# A nanobody on a metallo-beta-lactamase domain

The surface this nanobody covered was part strand and part loop: valines and isoleucines on the strands, and around them loops carrying glycines, aromatic rings and charges. It belonged to a metallo-beta-lactamase domain-containing protein from Panagrolaimus davidi, and our sequence may be just one domain of that protein.

Here was the target: MLLLFQSNSTFLTPNVKIIKTPGHTSEDISVIVSNTDKYGTIAISGDIFISDKDIDFPMMWKKFSHDIHEQEHSRRELICAANFIVPGHGKVFKVSSEIKNGVNCGNNENGRNHGFSRGRFN

And here was the starting nanobody: QVQLVESGGGLVQAGGSLRLSCAASRRLSEDSTMAWFRQAPGKEREFVAKIFVLPDFATYGDSVKGRFTISRDKGKNTVYLQMDSLKPEDTAVYYCAALEELKMYFDESDVDYWGQGTQVTVSS

Modelled complex:
């Protein structure tokens, strides 16, 4: 049975949230579980991440993507939200600070969008 | 090295309920997945439900969504399958399964440990 979402996310319990993460298909979802003892925040991504190796070898996921730009956005959202990711076809992996920095999670110094590309002057 | 023992099977009328239990011989790691599969006579084994040991997250096969619930006892090495609104087509041998990794998508070949199975029979 599909859950009907009025927004991009819904909570199953206080610390378990389902979010829409399209791109590998048009209807992918991911589950974010917060406040776990071992993992902190862990994201169960399905095939938004094939395995941890597709971070360094993007053709692993791009080759099978329904919409590469949507999936790239969904991947960034999960990287920025989670300490660990359970991929579709691999072992759970840690989202290192290098991985988070690679998609610029908490440091959009050019503002929130392209309209702020010159937020700093000369 | 891990033994899984199912219990709670039996005969029940259509519309009834049963609760299956699966006890593991030792504590499974927090990186483990536990699951239920079933096999009706002459049919292929079918995924029923799974639950991660940690995080506490469960998914279900389409044919049982809304009727079956998988859960764990955190203080014991036991997983349960609560089966409500049972139908004759739910008649099968139910198998407990475990794998020593968190895996969203897996099939029978990924399973590390199988139970012996418990028969569930739903009469009309």
């Amino acid at each position: 049975m599909l859950l009907l979402f009025q927004s991009n996310s819904t909570f199953l319990t206080p610390n378990v949230k389902i979010i829409k993460t399209p791109g590998h298909t048009s209807e992918d979802i991911s589950v974010i579980v917060s406040n776990t003892d071992k993992y902190g925040t862990i994201a169960i991504s399905g095939d938004i991440f094939i395995s941890d190796k597709d971070i360094d070898f993007p053709m692993m996921w791009k080759k099978f993507s329904h919409d590469i730009h949507e999936q790239e956005h969904s991947r960034r959202e999960l990287i920025c939200a989670a300490n660990f990711i359970v991929p579709g076809h691999g072992k759970v992996f840690k989202v290192s600070s290098e991985i988070k920095n690679g998609v610029n999670c908490g440091n959009n110094e050019n503002g929130r969008n392209h309209g702020f590309s010159r937020g700093r002057f000369n | 090295q891990v033994q899984l023992v199912e219990s709670g099977g039996g005969l029940v009328q259509a519309g009834g309920s049963l609760r299956l239990s699966c006890a593991a011989s030792r504590r499974l790691s927090e990186d483990s997945t536990m699951a239920w599969f079933r096999q009706a006579p002459g049919k292929e084994r079918e995924f029923v439900a799974k639950i991660f040991v940690l995080p506490d997250f469960a998914t279900y096969g389409d044919s049982v969504k809304g009727r079956f619930t998988i859960s764990r006892d955190k203080g014991k090495n036991t997983v349960y399958l609560q089966m409500d609104s049972l139908k004759p087509e739910d008649t099968a041998v139910y198998y407990c399964a475990a794998l020593e990794e968190l895996k969203m998508y897996f099939d029978e070949s990924d399973v590390d440990y199988w139970g012996q199975g418990t028969q569930v029979t739903v009469s009309s």

Every structure and every verdict on binding came from prediction, with nothing measured. Residue numbers run straight along each chain, without an antibody numbering scheme.

At the start, the binder's CDR1 met the target's Lys38 and Tyr39, with Asp31 forming a salt bridge to the lysine. CDR2 lay on the target's Val31, Val33 and Ile44, and CDR3 stretched from Tyr39 and Val86 across to Asp47 and Gly88. Each new design was made from the best so far, the working design, and compared with it. Edits always refer to the binder.

## The CDR3 rim and the CDR2 face

The first design carried E101Y, in CDR3, and was predicted to bind worse. The binder's Glu101 had only grazed the target's Lys91, and with tyrosine there the complex had no reliable pose. A loose attraction between opposite charges may have been lost, though so faint a contact explains little.

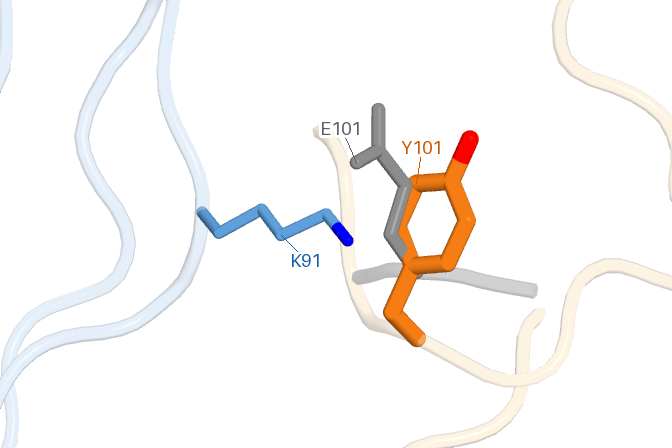
E101Y beside the target's Lys91, with the old side chain in gray, the new one in orange and target residues in blue. Dashes in these pictures mark polar contacts in a single prediction; the text follows the consensus of the predictions, so the two can differ.

Over in CDR2, F57K was computed to be unfavorable. Phe57 had rested on the target's Val31, while the lysine version could not be placed with confidence. Presumably a flexible, charged side chain was a poor substitute for a ring on a hydrophobic strand.

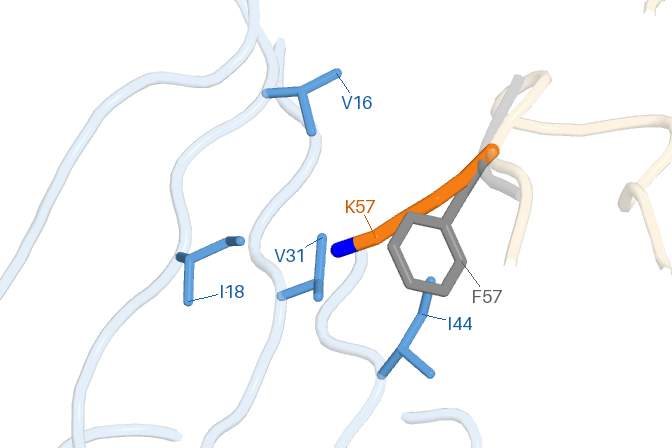
F57K, laid onto the earlier design's pose, with the target's Val16, Ile18, Val31 and Ile44.

## Along the target's loops

With Y105T, in CDR3, predicted binding fell. The tyrosine had lain across the target's Gly46, Asp47 and Gly88. Threonine left the pose uncertain, perhaps because it kept a hydroxyl but lacked the length to reach those loops.

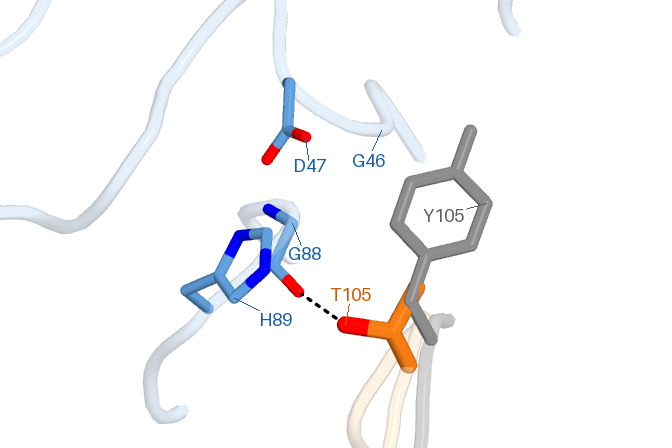
Y105T near the target's Gly46, Asp47, Gly88 and His89.

L54V shortened a CDR2 side chain and was predicted to bind worse. Leu54 had only brushed the target's Tyr39, and no dependable pose emerged for valine. Branching close to the backbone might have disturbed the loop, but the contacts did not settle it.

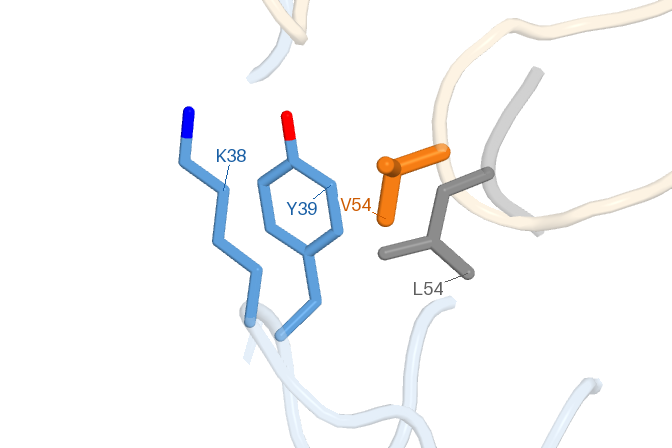
L54V with the target's Lys38 and Tyr39.

The next design combined L54F with Y105R, and predicted binding was about unchanged. Phe54 now leaned on the target's Thr36 and Tyr39. Arg105 replaced the tyrosine's packing with a salt bridge to Asp47, a hydrogen bond to the Gly88 backbone, and both hydrogen bonding and packing with His89.

The pose shifted too: the binder's Phe52 reached Val86, Met104 reached Gly88, and Leu102 made a backbone-to-backbone hydrogen bond with Val92. So a richer set of contacts did not guarantee a gain. We could not tell whether one edit had offset the other, and neither was kept.

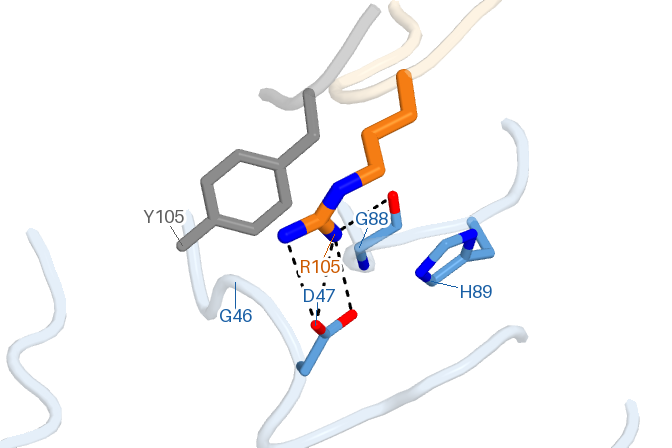
Y105R with the target's Gly46, Asp47, Gly88 and His89.

Y105D, at the same CDR3 position, was computed to be unfavorable. The ring's contacts with Gly46, Asp47 and Gly88 gave way to an unresolved pose. Aspartate is short, like threonine, and would also bring a negative charge toward the target's Asp47, a plausible added cost.

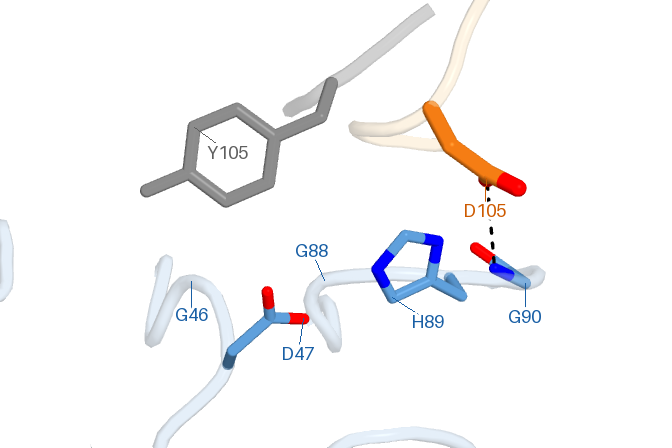
Y105D among the target's Gly46, Asp47, Gly88, His89 and Gly90.

## Around Tyr39 and Lys38

L102E, also in CDR3, lowered predicted binding. Leucine had nestled against the target's Tyr39 and Val86, and the glutamate version found no convincing placement. Burying a carboxylate means stripping away its water, and these neighbors probably offered little in return.

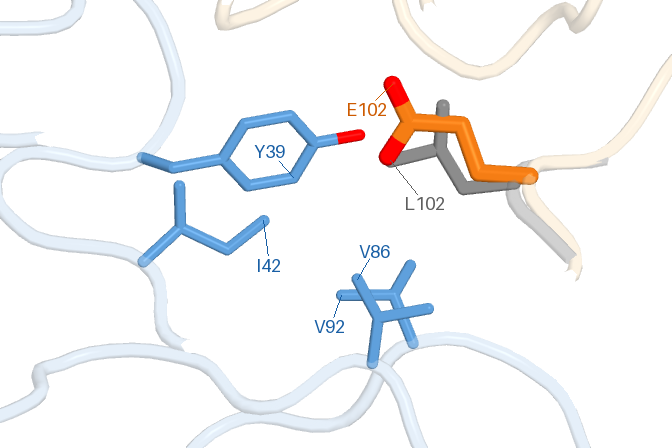
L102E, laid onto the earlier design's pose, with the target's Tyr39, Ile42, Val86 and Val92.

A design pairing E30I in CDR1 with E101D in CDR3 was predicted to bind worse. The binder's Glu30 had lain against the target's Lys38, and Glu101 just within reach of Lys91. One edit removed a charge near a lysine and the other shortened its reach, but with no trustworthy pose, either could have been responsible. The starting sequence remained the working design.

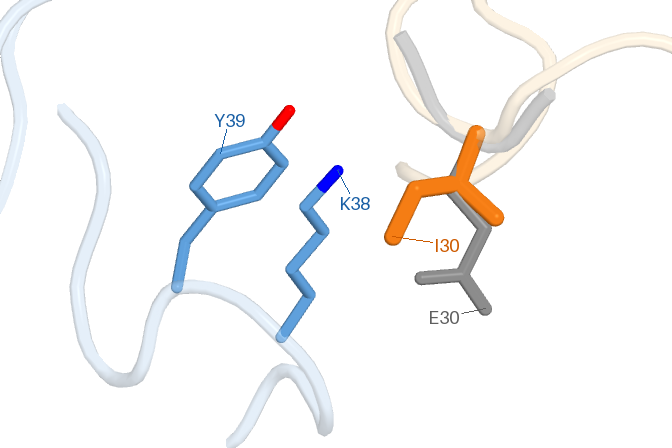
E30I, laid onto the earlier design's pose, beside the target's Lys38 and Tyr39.

## CDR3 and the strands

F106V, in CDR3, was predicted to bind better. Neither phenylalanine nor valine held a steady contact with the target, so the contacts did not explain this. The smaller side chain may have changed how the loop settled. The edit entered the working design.

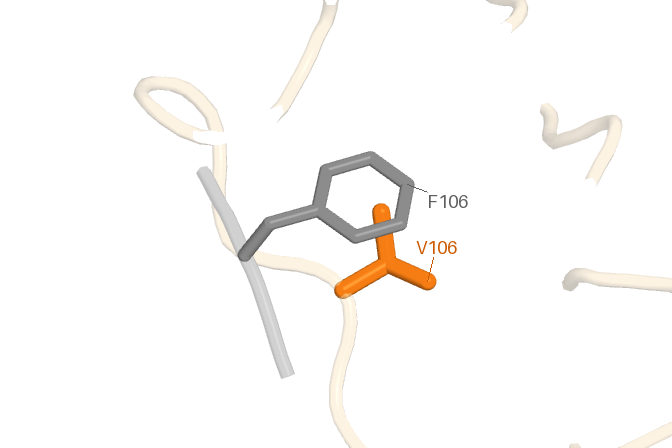
F106V, with no target residue close enough to be drawn.

On that background, F52Y in CDR2 together with L102F in CDR3 was computed to be strongly unfavorable. Phe52 had sat on the target's Ile44 and Leu102 on Val86, and after the edits there was no credible pose. A hydroxyl against a hydrophobic strand could have been costly, and so could a ring crowding the leucine's space. The pair did not tell us which.

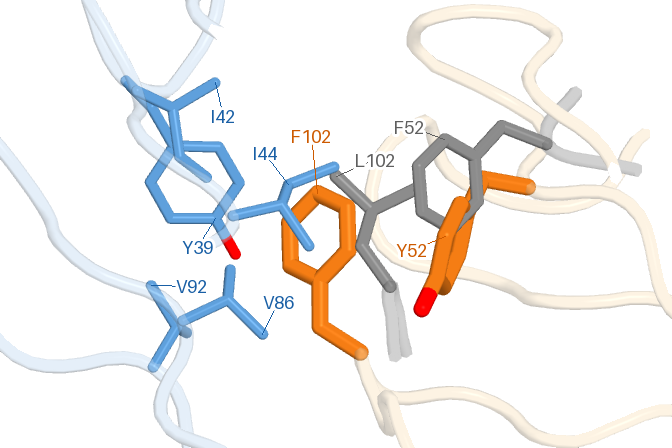
L102F and F52Y with the target's Tyr39, Ile42, Ile44, Val86 and Val92.

M104Y, in CDR3, improved predicted binding. Methionine had touched the target's Ile44 and Gly46, and tyrosine kept those while extending to Gly88. Glycines leave the backbone exposed, which likely suited a flat ring.

The pose moved as well. The binder's Pro55 picked up Ile44, while Tyr105 left Gly46 and Asp47 and gained His89. The working design now held F106V and M104Y.

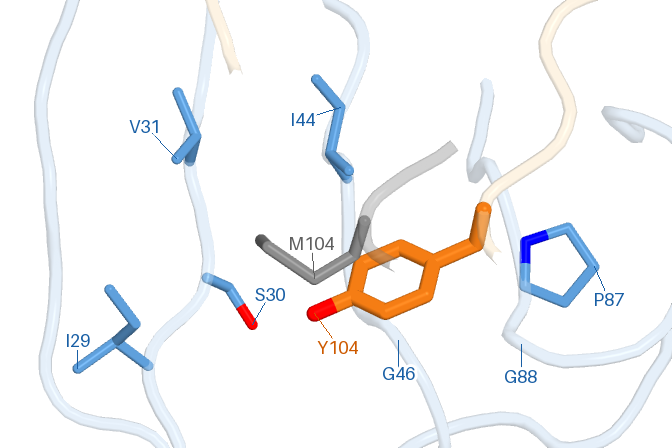
M104Y with the target's Ile29, Ser30, Val31, Ile44, Gly46, Pro87 and Gly88.

Then came F57Y in CDR2 with Y104T in CDR3, predicted to bind far worse. Phe57 had been covering the target's Val31 and Ile44, and Tyr104 had spanned Ile44, Gly46 and Gly88. The new pose was unreliable. Threonine probably could not cover as much as methionine or tyrosine, but the hydroxyl added at 57 might also have hurt.

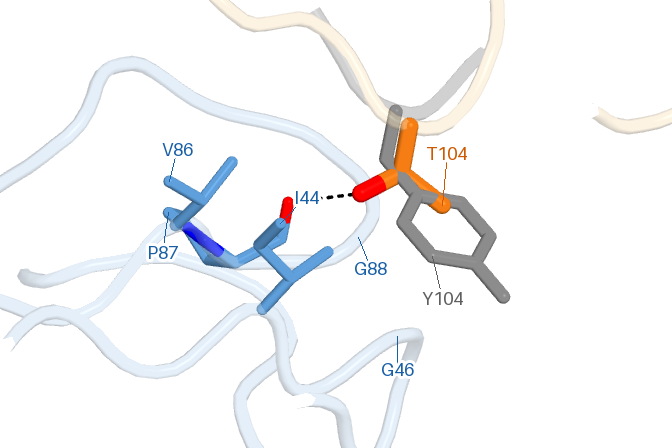
Y104T with the target's Ile44, Gly46, Val86, Pro87 and Gly88.

## The valine patch and the flanking loops

P55H, in CDR2, was computed to be highly unfavorable. Proline had fitted against the target's Val33 and Ile44, and histidine gave no well-defined pose. Its polar ring nitrogens would likely have found no partners among those hydrocarbon side chains.

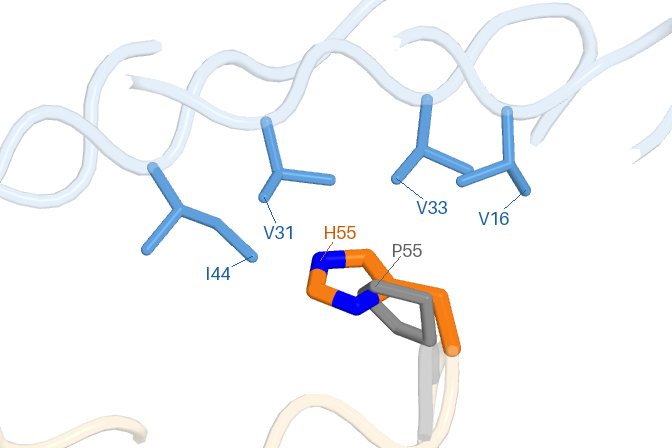
P55H, laid onto the earlier design's pose, with the target's Val16, Val31, Val33 and Ile44.

In CDR1, E30N was predicted to bind worse. In the working design, the binder's Glu30 sat near the like charge of the target's Asp37. Asparagine removed that repulsion but made no lasting contact of its own. Perhaps the glutamate's attraction to nearby Lys38 outweighed the repulsion, which would also fit the earlier design containing E30I.

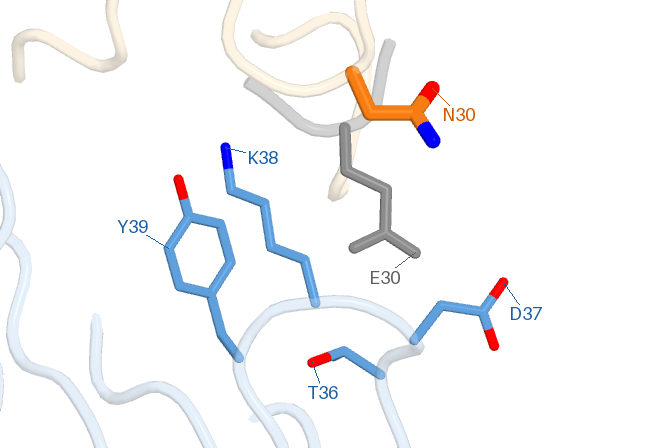
E30N beside the target's Thr36, Asp37, Lys38 and Tyr39.

P55F in CDR2, together with Y105R in CDR3, was predicted to bind far better. Phe55 kept the proline's contacts with the target's Val33 and Ile44 and spread onto Val16 and Val31. That suggested histidine's trouble had been polarity more than size or the loss of proline. At 105, tyrosine had packed against Gly88 and His89; arginine again bridged to Asp47, hydrogen bonded to the Gly88 backbone and His89, and lay against the histidine.

Both edits made chemical sense, but neither was tested alone, and the same arginine had appeared in a design with no predicted gain. The credit went to the pair, and both were kept.

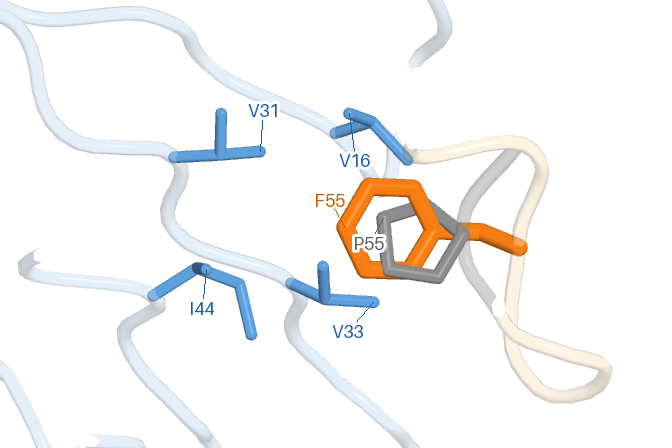
P55F with the target's Val16, Val31, Val33 and Ile44.

## What this surface wants

That was the best design overall. It carried P55F, M104Y, Y105R and F106V, had a confidently modelled interface, and was predicted to bind far better than the start.

Its sequence was: QVQLVESGGGLVQAGGSLRLSCAASRRLSEDSTMAWFRQAPGKEREFVAKIFVLFDFATYGDSVKGRFTISRDKGKNTVYLQMDSLKPEDTAVYYCAALEELKYRVDESDVDYWGQGTQVTVSS

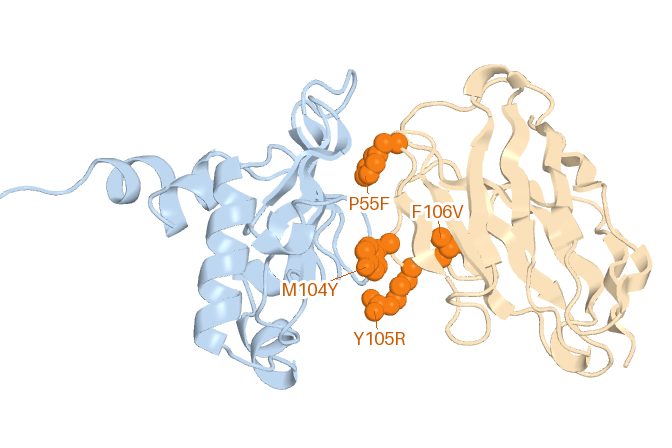
The whole final complex, with the target in pale blue, the binder in pale orange and the side chains that differ from the start as orange spheres.

The predictions favored a hydrophobic center, with the binder's Phe52, Phe55 and Phe57 over the target's Ile44 and neighboring valines, and Leu102 against Tyr39 and Val86. They favored a flat tyrosine at 104 over Gly46 and Gly88. Alongside Phe55, they favored a long, positive arginine at 105, facing Asp47 and His89. At the edges, the preferred design kept Glu30 and Asp31 by the target's Lys38, along with Leu54 and Glu101, and took the smaller valine at 106, away from the target.

They disfavored charged or polar replacements at 55, 57 and 102, short or acidic side chains at 105, and giving up the glutamate at 30. Hydroxyls added at 52 or 57, extra bulk at 102 and threonine at 104 also looked risky, though each was seen only with another edit.